Biochemist: How does a nanobody grip a protein surface where greasy side chains lie among charged and polar ones, all of them comfortable in water or against their own neighbours? Our target is a bacterial cupin type-1 domain-containing protein.

Target sequence: MDLTNLYDILTQSKVDENVGIKVEKLTGDNYFSFYVAEIAPQKYVRPHYHSKGNEIYQILEGNGLMKIGTVSLNKICWENEFNVKKGDCFTIVENKVHQLFNVDSQKLIAIFGCPASHLGNDRFFVE

Starting nanobody: DVQLQASGGGSVQAGGSLRLSCVASQNISRFIFLGWYRQVPGSQRERVALIVYDTLLYAGSVEGRFTISRDNAKNSIYLQMNNLKPEDSAVYYCRANNDEGYWGQGTQVTVSS

This is the structural model for those sequences.
């Protein structure tokens, strides 16, 4: 059993501050793992999707915009979007392209759960 | 190396209208975030209105009264401010960003009761 604190992990993260995105593992195994993401003001994650398994998100701090869509001919077709705030929880289903934006002047902090492969070979960026 | 020039501020009575303009030195279609922020002395800049791709977002205090828009051909971002209130008085700043962010110099809006 490992005990972790996401704020300690974020403080210890060596991710370049100019990138403005920190993603770190909290706990778990290949079948299910928890991660923390910290997104600086007006930054965003790259749009991507996963072929197997869902992701469950819980917003801990800040305000964001989640855009969800599909890929056709290597282009993103955005279908849905919603504002997210502290306390919101939602599922991103497999094969949906998603992109989380920090639309606020404060850091956006979320945890998310997924199979470990979503941070590895089951993550497909769409540019 | 992107310059943003904000204009259109001024003094107006409560209930009045103003239209702010922000002209960019480069094509604004390359930016994911386009927006207007405001600041009163002693406070942090706060988001007023934002365009993220095609999504429009407004602060609750201005929703229904302010409208953000863009004109890519003129490299311009606009903020139409209707039914102005004294609490809308602030310096308004435009911003454009994706990987890097750029701010305009600000334009003063003063609303008298």
């Amino acid at each position: 059993m490992d005990l972790t604190n996401l704020y300690d992990i974020l403080t210890q993260s060596k991710v370049d501050e100019n990138v403005g995105i920190k993603v770190e593992k909290l706990t778990g195994d290949n079948y299910f793992s928890f991660y923390v993401a910290e997104i600086a003001p007006q930054k965003y994650v790259r749009p991507h999707y996963h072929s197997k398994g869902n992701e469950i998100y819980q917003i801990l701090e800040g305000n964001g915009l989640m855009k969800i869509g599909t890929v056709s001919l290597n282009k993103i077709c955005w279908e849905n979007e919603f504002n997210v705030k502290k306390g919101d929880c939602f599922t991103i289903v497999e094969n949906k392209v998603h992109q989380l934006f920090n639309v606020d002047s404060q850091k956006l902090i979320a945890i998310f759960g997924c199979p470990a492969s979503h941070l590895g070979n089951d993550r497909f960026f769409v540019e | 190396d992107v310059q943003l020039q904000a204009s259109g501020g001024g003094s107006v009575q409560a209930g009045g209208s103003l239209r702010l303009s922000c002209v960019a030195s480069q094509n604004i279609s390359r930016f994911i975030f386009l927006g207007w922020y405001r600041q009163v002395p002693g406070s942090q800049r706060e988001r007023v209105a934002l365009i993220v791709y095609d999504t429009l977002l407004y602060a609750g205090s201005v929703e229904g009264r302010f409208t953000i828009s863009r004109d890519n051909a003129k490299n311009s971002i606009y903020l139409q401010m209707n039914n102005l209130k004294p609490e809308d008085s602030a310096v308004y700043y435009c911003r454009a960003n994706n990987d890097e962010g750029y701010w305009g110099q600000g334009t003063q809006v003063t609303v008298s009761s």

Structural biologist: It has to cover nonpolar surface without stranding polar groups. The structures and binding changes here are all computed predictions, not measurements. Numbering is sequential along each chain, not by an antibody scheme.

Biochemist: The first trial is D99E, in the nanobody's CDR3. What happens?

Structural biologist: It is predicted to be harmless, but no improvement, so D99 stays. Its backbone hydrogen-bonds to target K43, whereas the longer glutamate only grazes K43 and Y44. That bond seems dispensable.

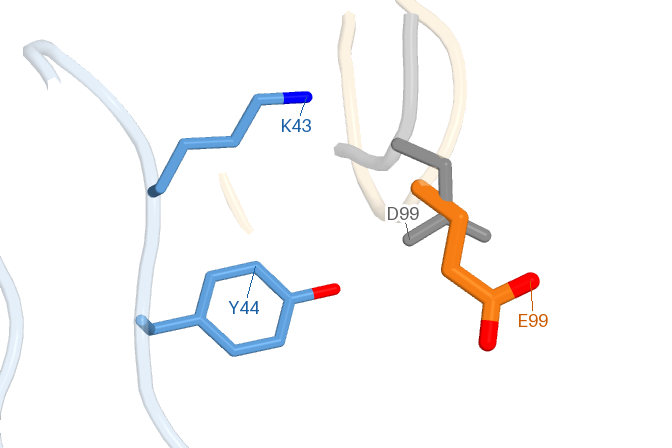
D99E near target K43 and Y44, with the old side chain gray, the new one orange and target residues blue. The close-ups each come from a single predicted structure, whose polar contacts are dashed; the description keeps to bonds found in a majority of the models.

Biochemist: What about I32T, in CDR1?

Structural biologist: That is expected to hurt. I32 rests against target Y44 and F101. Threonine keeps both contacts and adds a hydrogen bond to Y44, but this probably doesn't repay putting a hydroxyl against two aromatic rings.

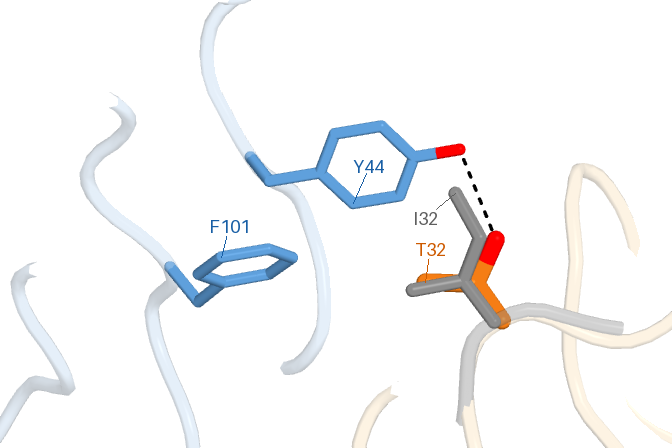
I32T with target Y44 and F101.

Biochemist: And V52N, in CDR2?

Structural biologist: It is predicted to be severely damaging. V52 nestles against target L65 and F101, and with asparagine no reliable binding arrangement emerges. Presumably these greasy neighbours offer an amide nothing to replace its water.

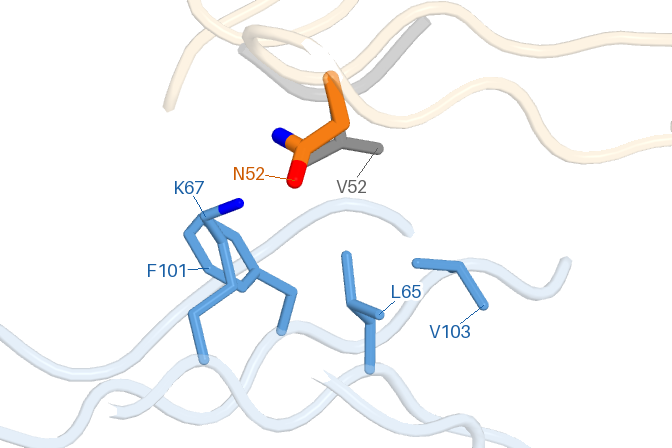
V52N overlaid on the earlier design's pose, with target L65, K67, F101 and V103.

Biochemist: How does L50Y fare, also in CDR2?

Structural biologist: It scores far below the starting design. L50 leans on target V103, while the tyrosine variant has no dependable placement. The ring may be too bulky, though no trustworthy contacts can confirm that.

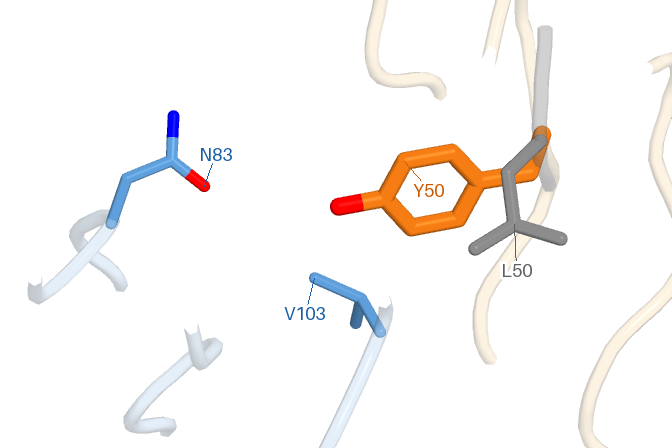
L50Y with target N83 and V103.

Biochemist: What does T55R do in that loop?

Structural biologist: It is expected to hurt badly. T55 touches target L65 and E81 and hydrogen-bonds to K67 and E81. Arginine leaves the complex uncertain, perhaps because a long cation fits poorly beside that lysine.

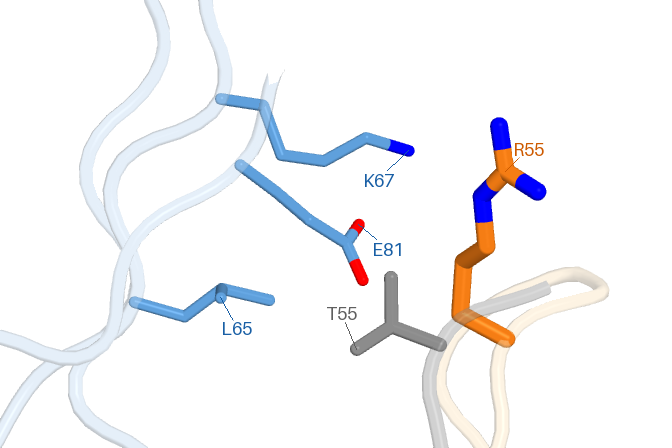
T55R with target L65, K67 and E81.

Biochemist: Back in CDR1, what about I32V?

Structural biologist: It is predicted to be tolerated, without gain, so I32 remains. Valine covers target Y44 and F101 as isoleucine does. Since valine and threonine have nearly the same shape, polarity looks like threonine's problem.

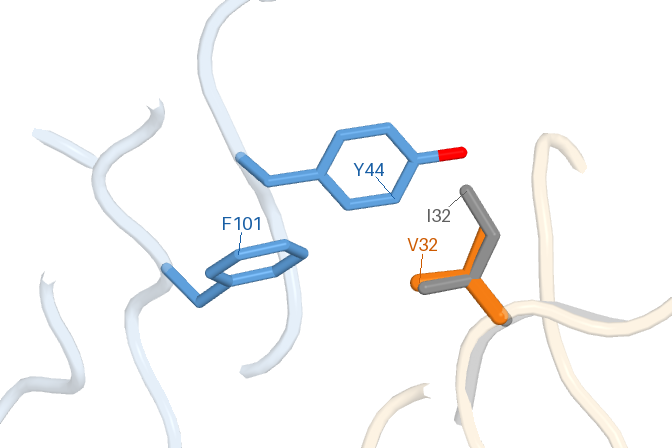
I32V with target Y44 and F101.

Biochemist: What comes of Y53R, in CDR2?

Structural biologist: It is predicted to be advantageous and becomes the best design so far. Tyrosine lies against target K67 and F101. Arginine keeps those contacts, reaches W78, hydrogen-bonds to Q99 and forms a salt bridge with E127. A hydrocarbon stem with a charged tip seems to suit this mixed patch, although nanobody Y37 loses its hydrogen bond to target Q42.

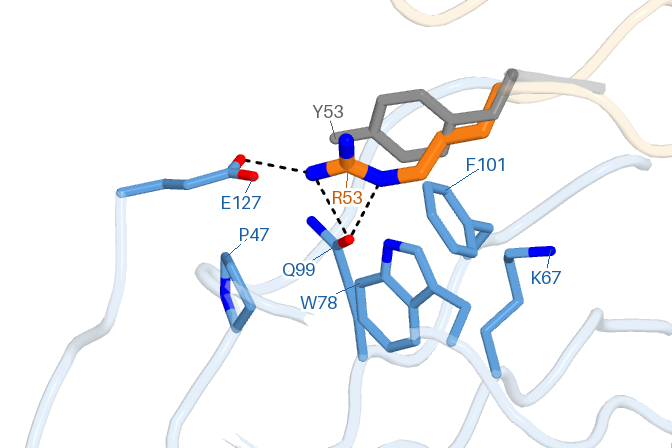
Y53R with target P47, K67, W78, Q99, F101 and E127.

Biochemist: With R53 carried forward, what does I28V do in CDR1?

Structural biologist: It is predicted to be neutral and isn't kept. Neither side chain makes lasting contact with the target, so losing a methyl group probably goes unnoticed.

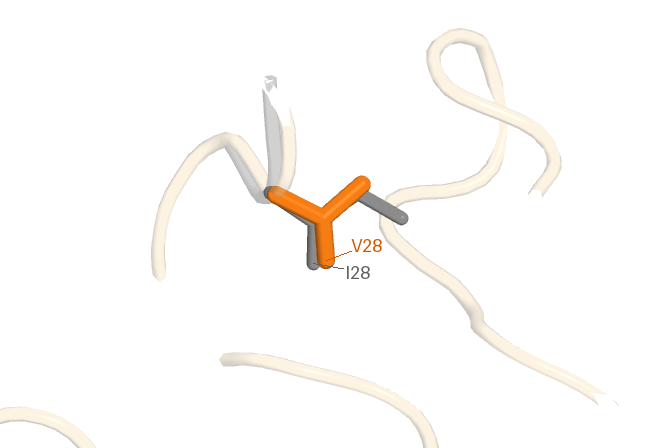
I28V, with no target residue close enough to draw.

Biochemist: And L57I, in CDR2?

Structural biologist: That scores level with the best design so far, so leucine stays. L57 touches target V103, and isoleucine touches L65 as well. Either isomer appears to cover this nonpolar surface adequately.

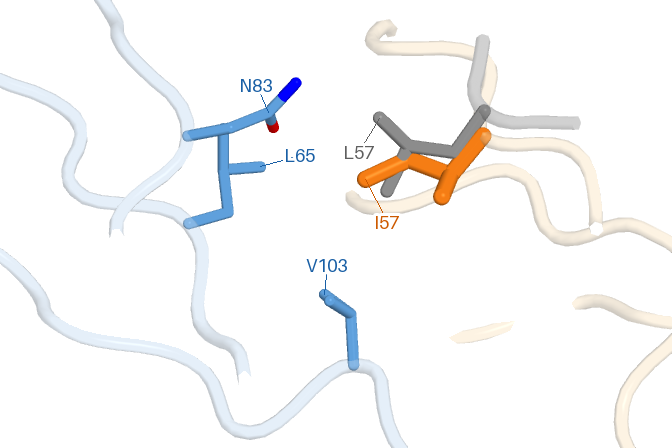
L57I with target L65, N83 and V103.

Biochemist: How about R95K, in CDR3?

Structural biologist: It is predicted to be harmless, but isn't adopted. In this design R95 only brushes target Q42, while lysine hydrogen-bonds to it. An exposed bond competes with water, which may be why it adds so little.

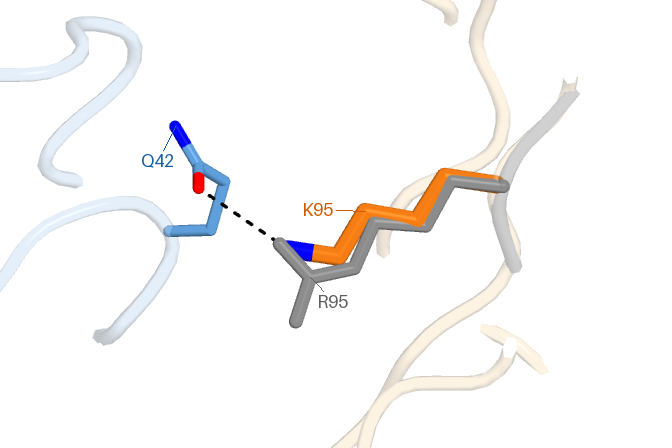
R95K with target Q42.

Biochemist: What happens with F33M, in CDR1?

Structural biologist: It is predicted to be very helpful, giving a new best design so far. Both side chains contact target Q42, Y44, F101 and V103, so the list of neighbours doesn't explain it. The nanobody's framework does change: Y37 hydrogen-bonds to the target V103 backbone, R45's backbone bonds to target S105, and R47 trades its bond to V103 for packing. Flexible methionine may let the surfaces settle together better than a rigid ring does.

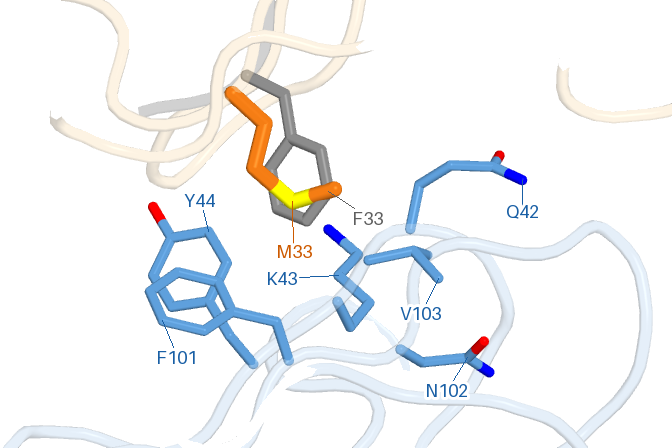
F33M with target Q42, K43, Y44, F101, N102 and V103.

Biochemist: From the design with M33 and R53, what does M33S do?

Structural biologist: It is expected to hurt, so methionine stays. Serine sustains none of methionine's contacts, probably being too short and polar to fill the space. Nanobody R95 also loses its hydrogen bond to target Q42, though D99's backbone gains one to target Y44.

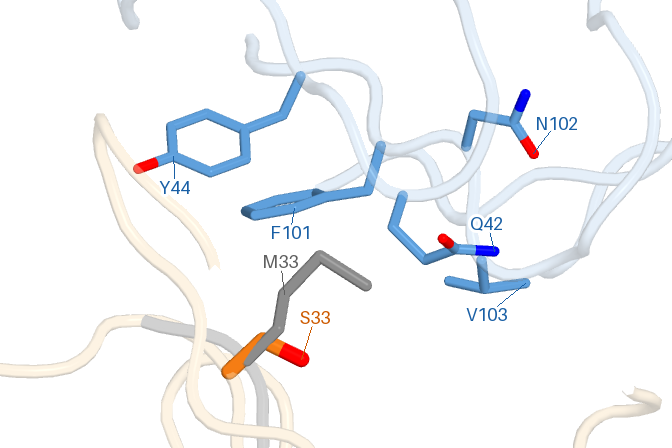
M33S with target Q42, Y44, F101, N102 and V103.

Biochemist: And reversing a charge with R53D?

Structural biologist: That is predicted to be harmful. Aspartate forms a salt bridge with target K67 but gives up W78, F101, Q99 and E127, and nanobody T55 loses its bond to K67. One new ion pair apparently cannot replace arginine's reach.

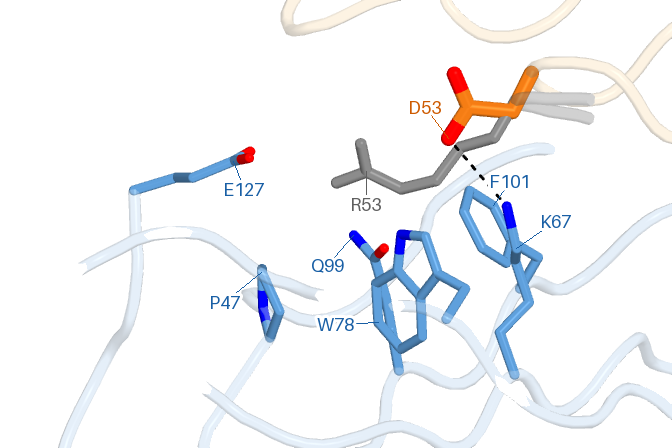
R53D with target P47, K67, W78, Q99, F101 and E127.

Biochemist: What about R95Y?

Structural biologist: It is predicted to be tolerated, with no advantage, so R95 stays. Arginine here packs against target Q42 and hydrogen-bonds to it; tyrosine packs there too and bonds to its backbone. Nanobody Q44 gains a bond to the target S105 backbone, and N97 replaces N98 in bonding to target Y44. Positive charge seems unnecessary at 95.

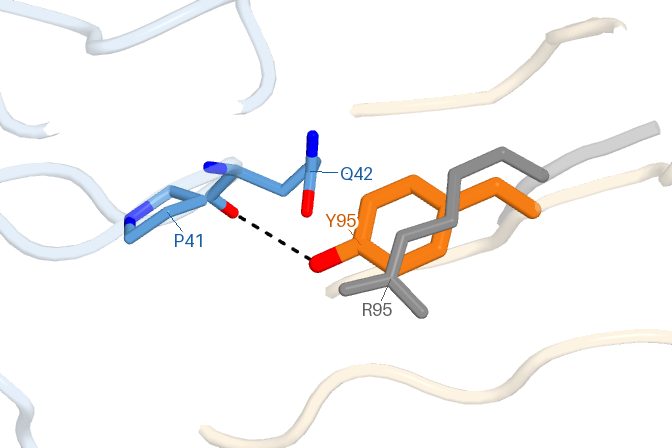
R95Y with target P41 and Q42.

Biochemist: How does N97D fare, in CDR3?

Structural biologist: It scores below the best design so far. N97 hydrogen-bonds to the backbone of target Q42. Aspartate shifts to target Y44, packing and bonding there, and nanobody R95 loses its bond to Q42. Asparagine's amide can donate a hydrogen bond and a carboxylate cannot, which may be the difference.

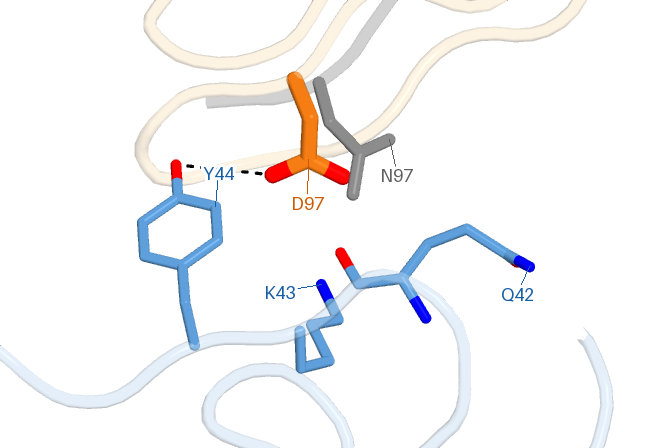
N97D with target Q42, K43 and Y44.

Biochemist: What does T55R do now that M33 and R53 are present?

Structural biologist: Again it is predicted to be severely damaging. Arginine now makes a salt bridge with target E81, but threonine's packing against L65 and hydrogen bond to K67 are gone. A compact fit seems to matter more than the ion pair.

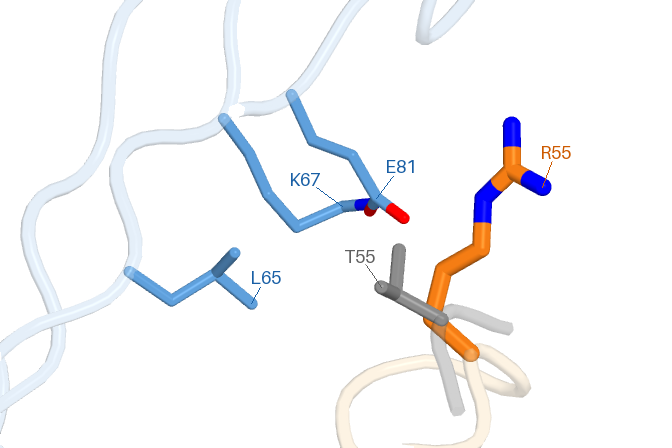
T55R with target L65, K67 and E81.

Biochemist: And R53V?

Structural biologist: It is expected to hurt. Valine still touches target K67 and F101 but loses W78, Q99 and E127. Nanobody D54 picks up a salt bridge with K67, apparently too little to compensate.

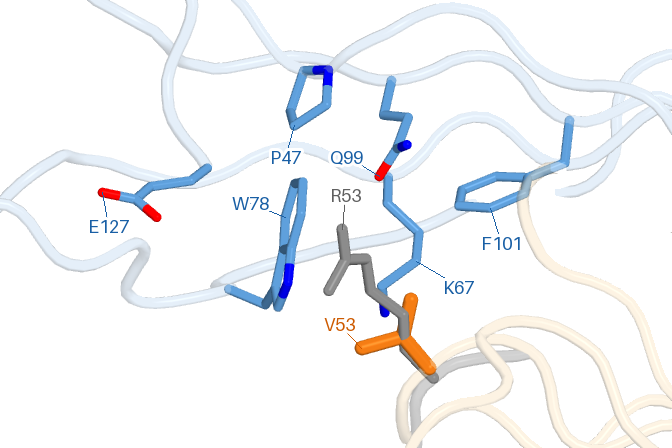
R53V with target P47, K67, W78, Q99, F101 and E127.

Biochemist: What about R53L?

Structural biologist: It is predicted to be harmful. Leucine preserves the packing against target K67, W78 and F101, but cannot bond to Q99 or E127. That suggests arginine's charged tip contributes something beyond its stem.

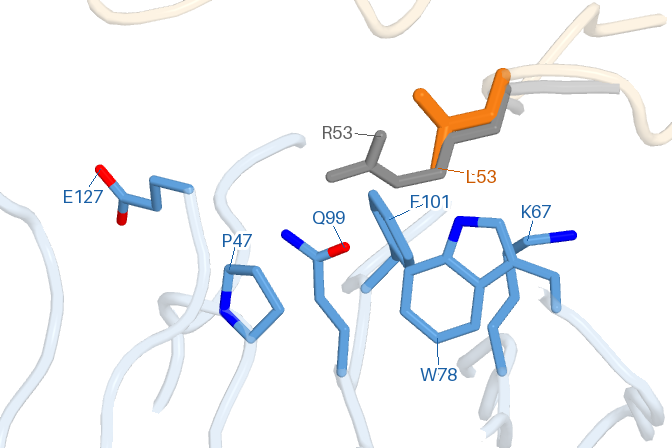
R53L with target P47, K67, W78, Q99, F101 and E127.

Biochemist: Which design comes out best overall?

Structural biologist: F33M/Y53R, which scores far above the start and has a confidently predicted interface.

Final nanobody: DVQLQASGGGSVQAGGSLRLSCVASQNISRFIMLGWYRQVPGSQRERVALIVRDTLLYAGSVEGRFTISRDNAKNSIYLQMNNLKPEDSAVYYCRANNDEGYWGQGTQVTVSS

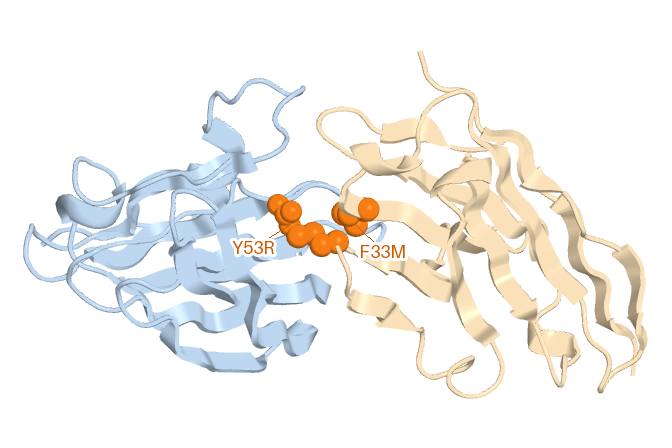
The final complex, target pale blue and nanobody pale orange, with the mutated side chains as orange spheres.

Biochemist: So what does this target want from a binder?

Structural biologist: The predictions favor nonpolar cover over target Y44, L65, F101 and V103. On the nanobody, that means isoleucine or valine at 32, methionine at 33 rather than phenylalanine or serine, valine at 52, leucine at 50, and leucine or isoleucine at 57.

Around that core, they favor arginine at 53 to reach target Q99 and E127, compact threonine at 55 beside target K67, and asparagine at 97 for the target Q42 backbone. Nanobody positions 28, 95 and 99 accept the mutations tried.

They argue against polar side chains at 32 and 52, a bulky ring at 50, arginine at 55, and aspartate at 53 or 97. A new hydrogen bond or salt bridge is not expected to help if it costs the fit already there.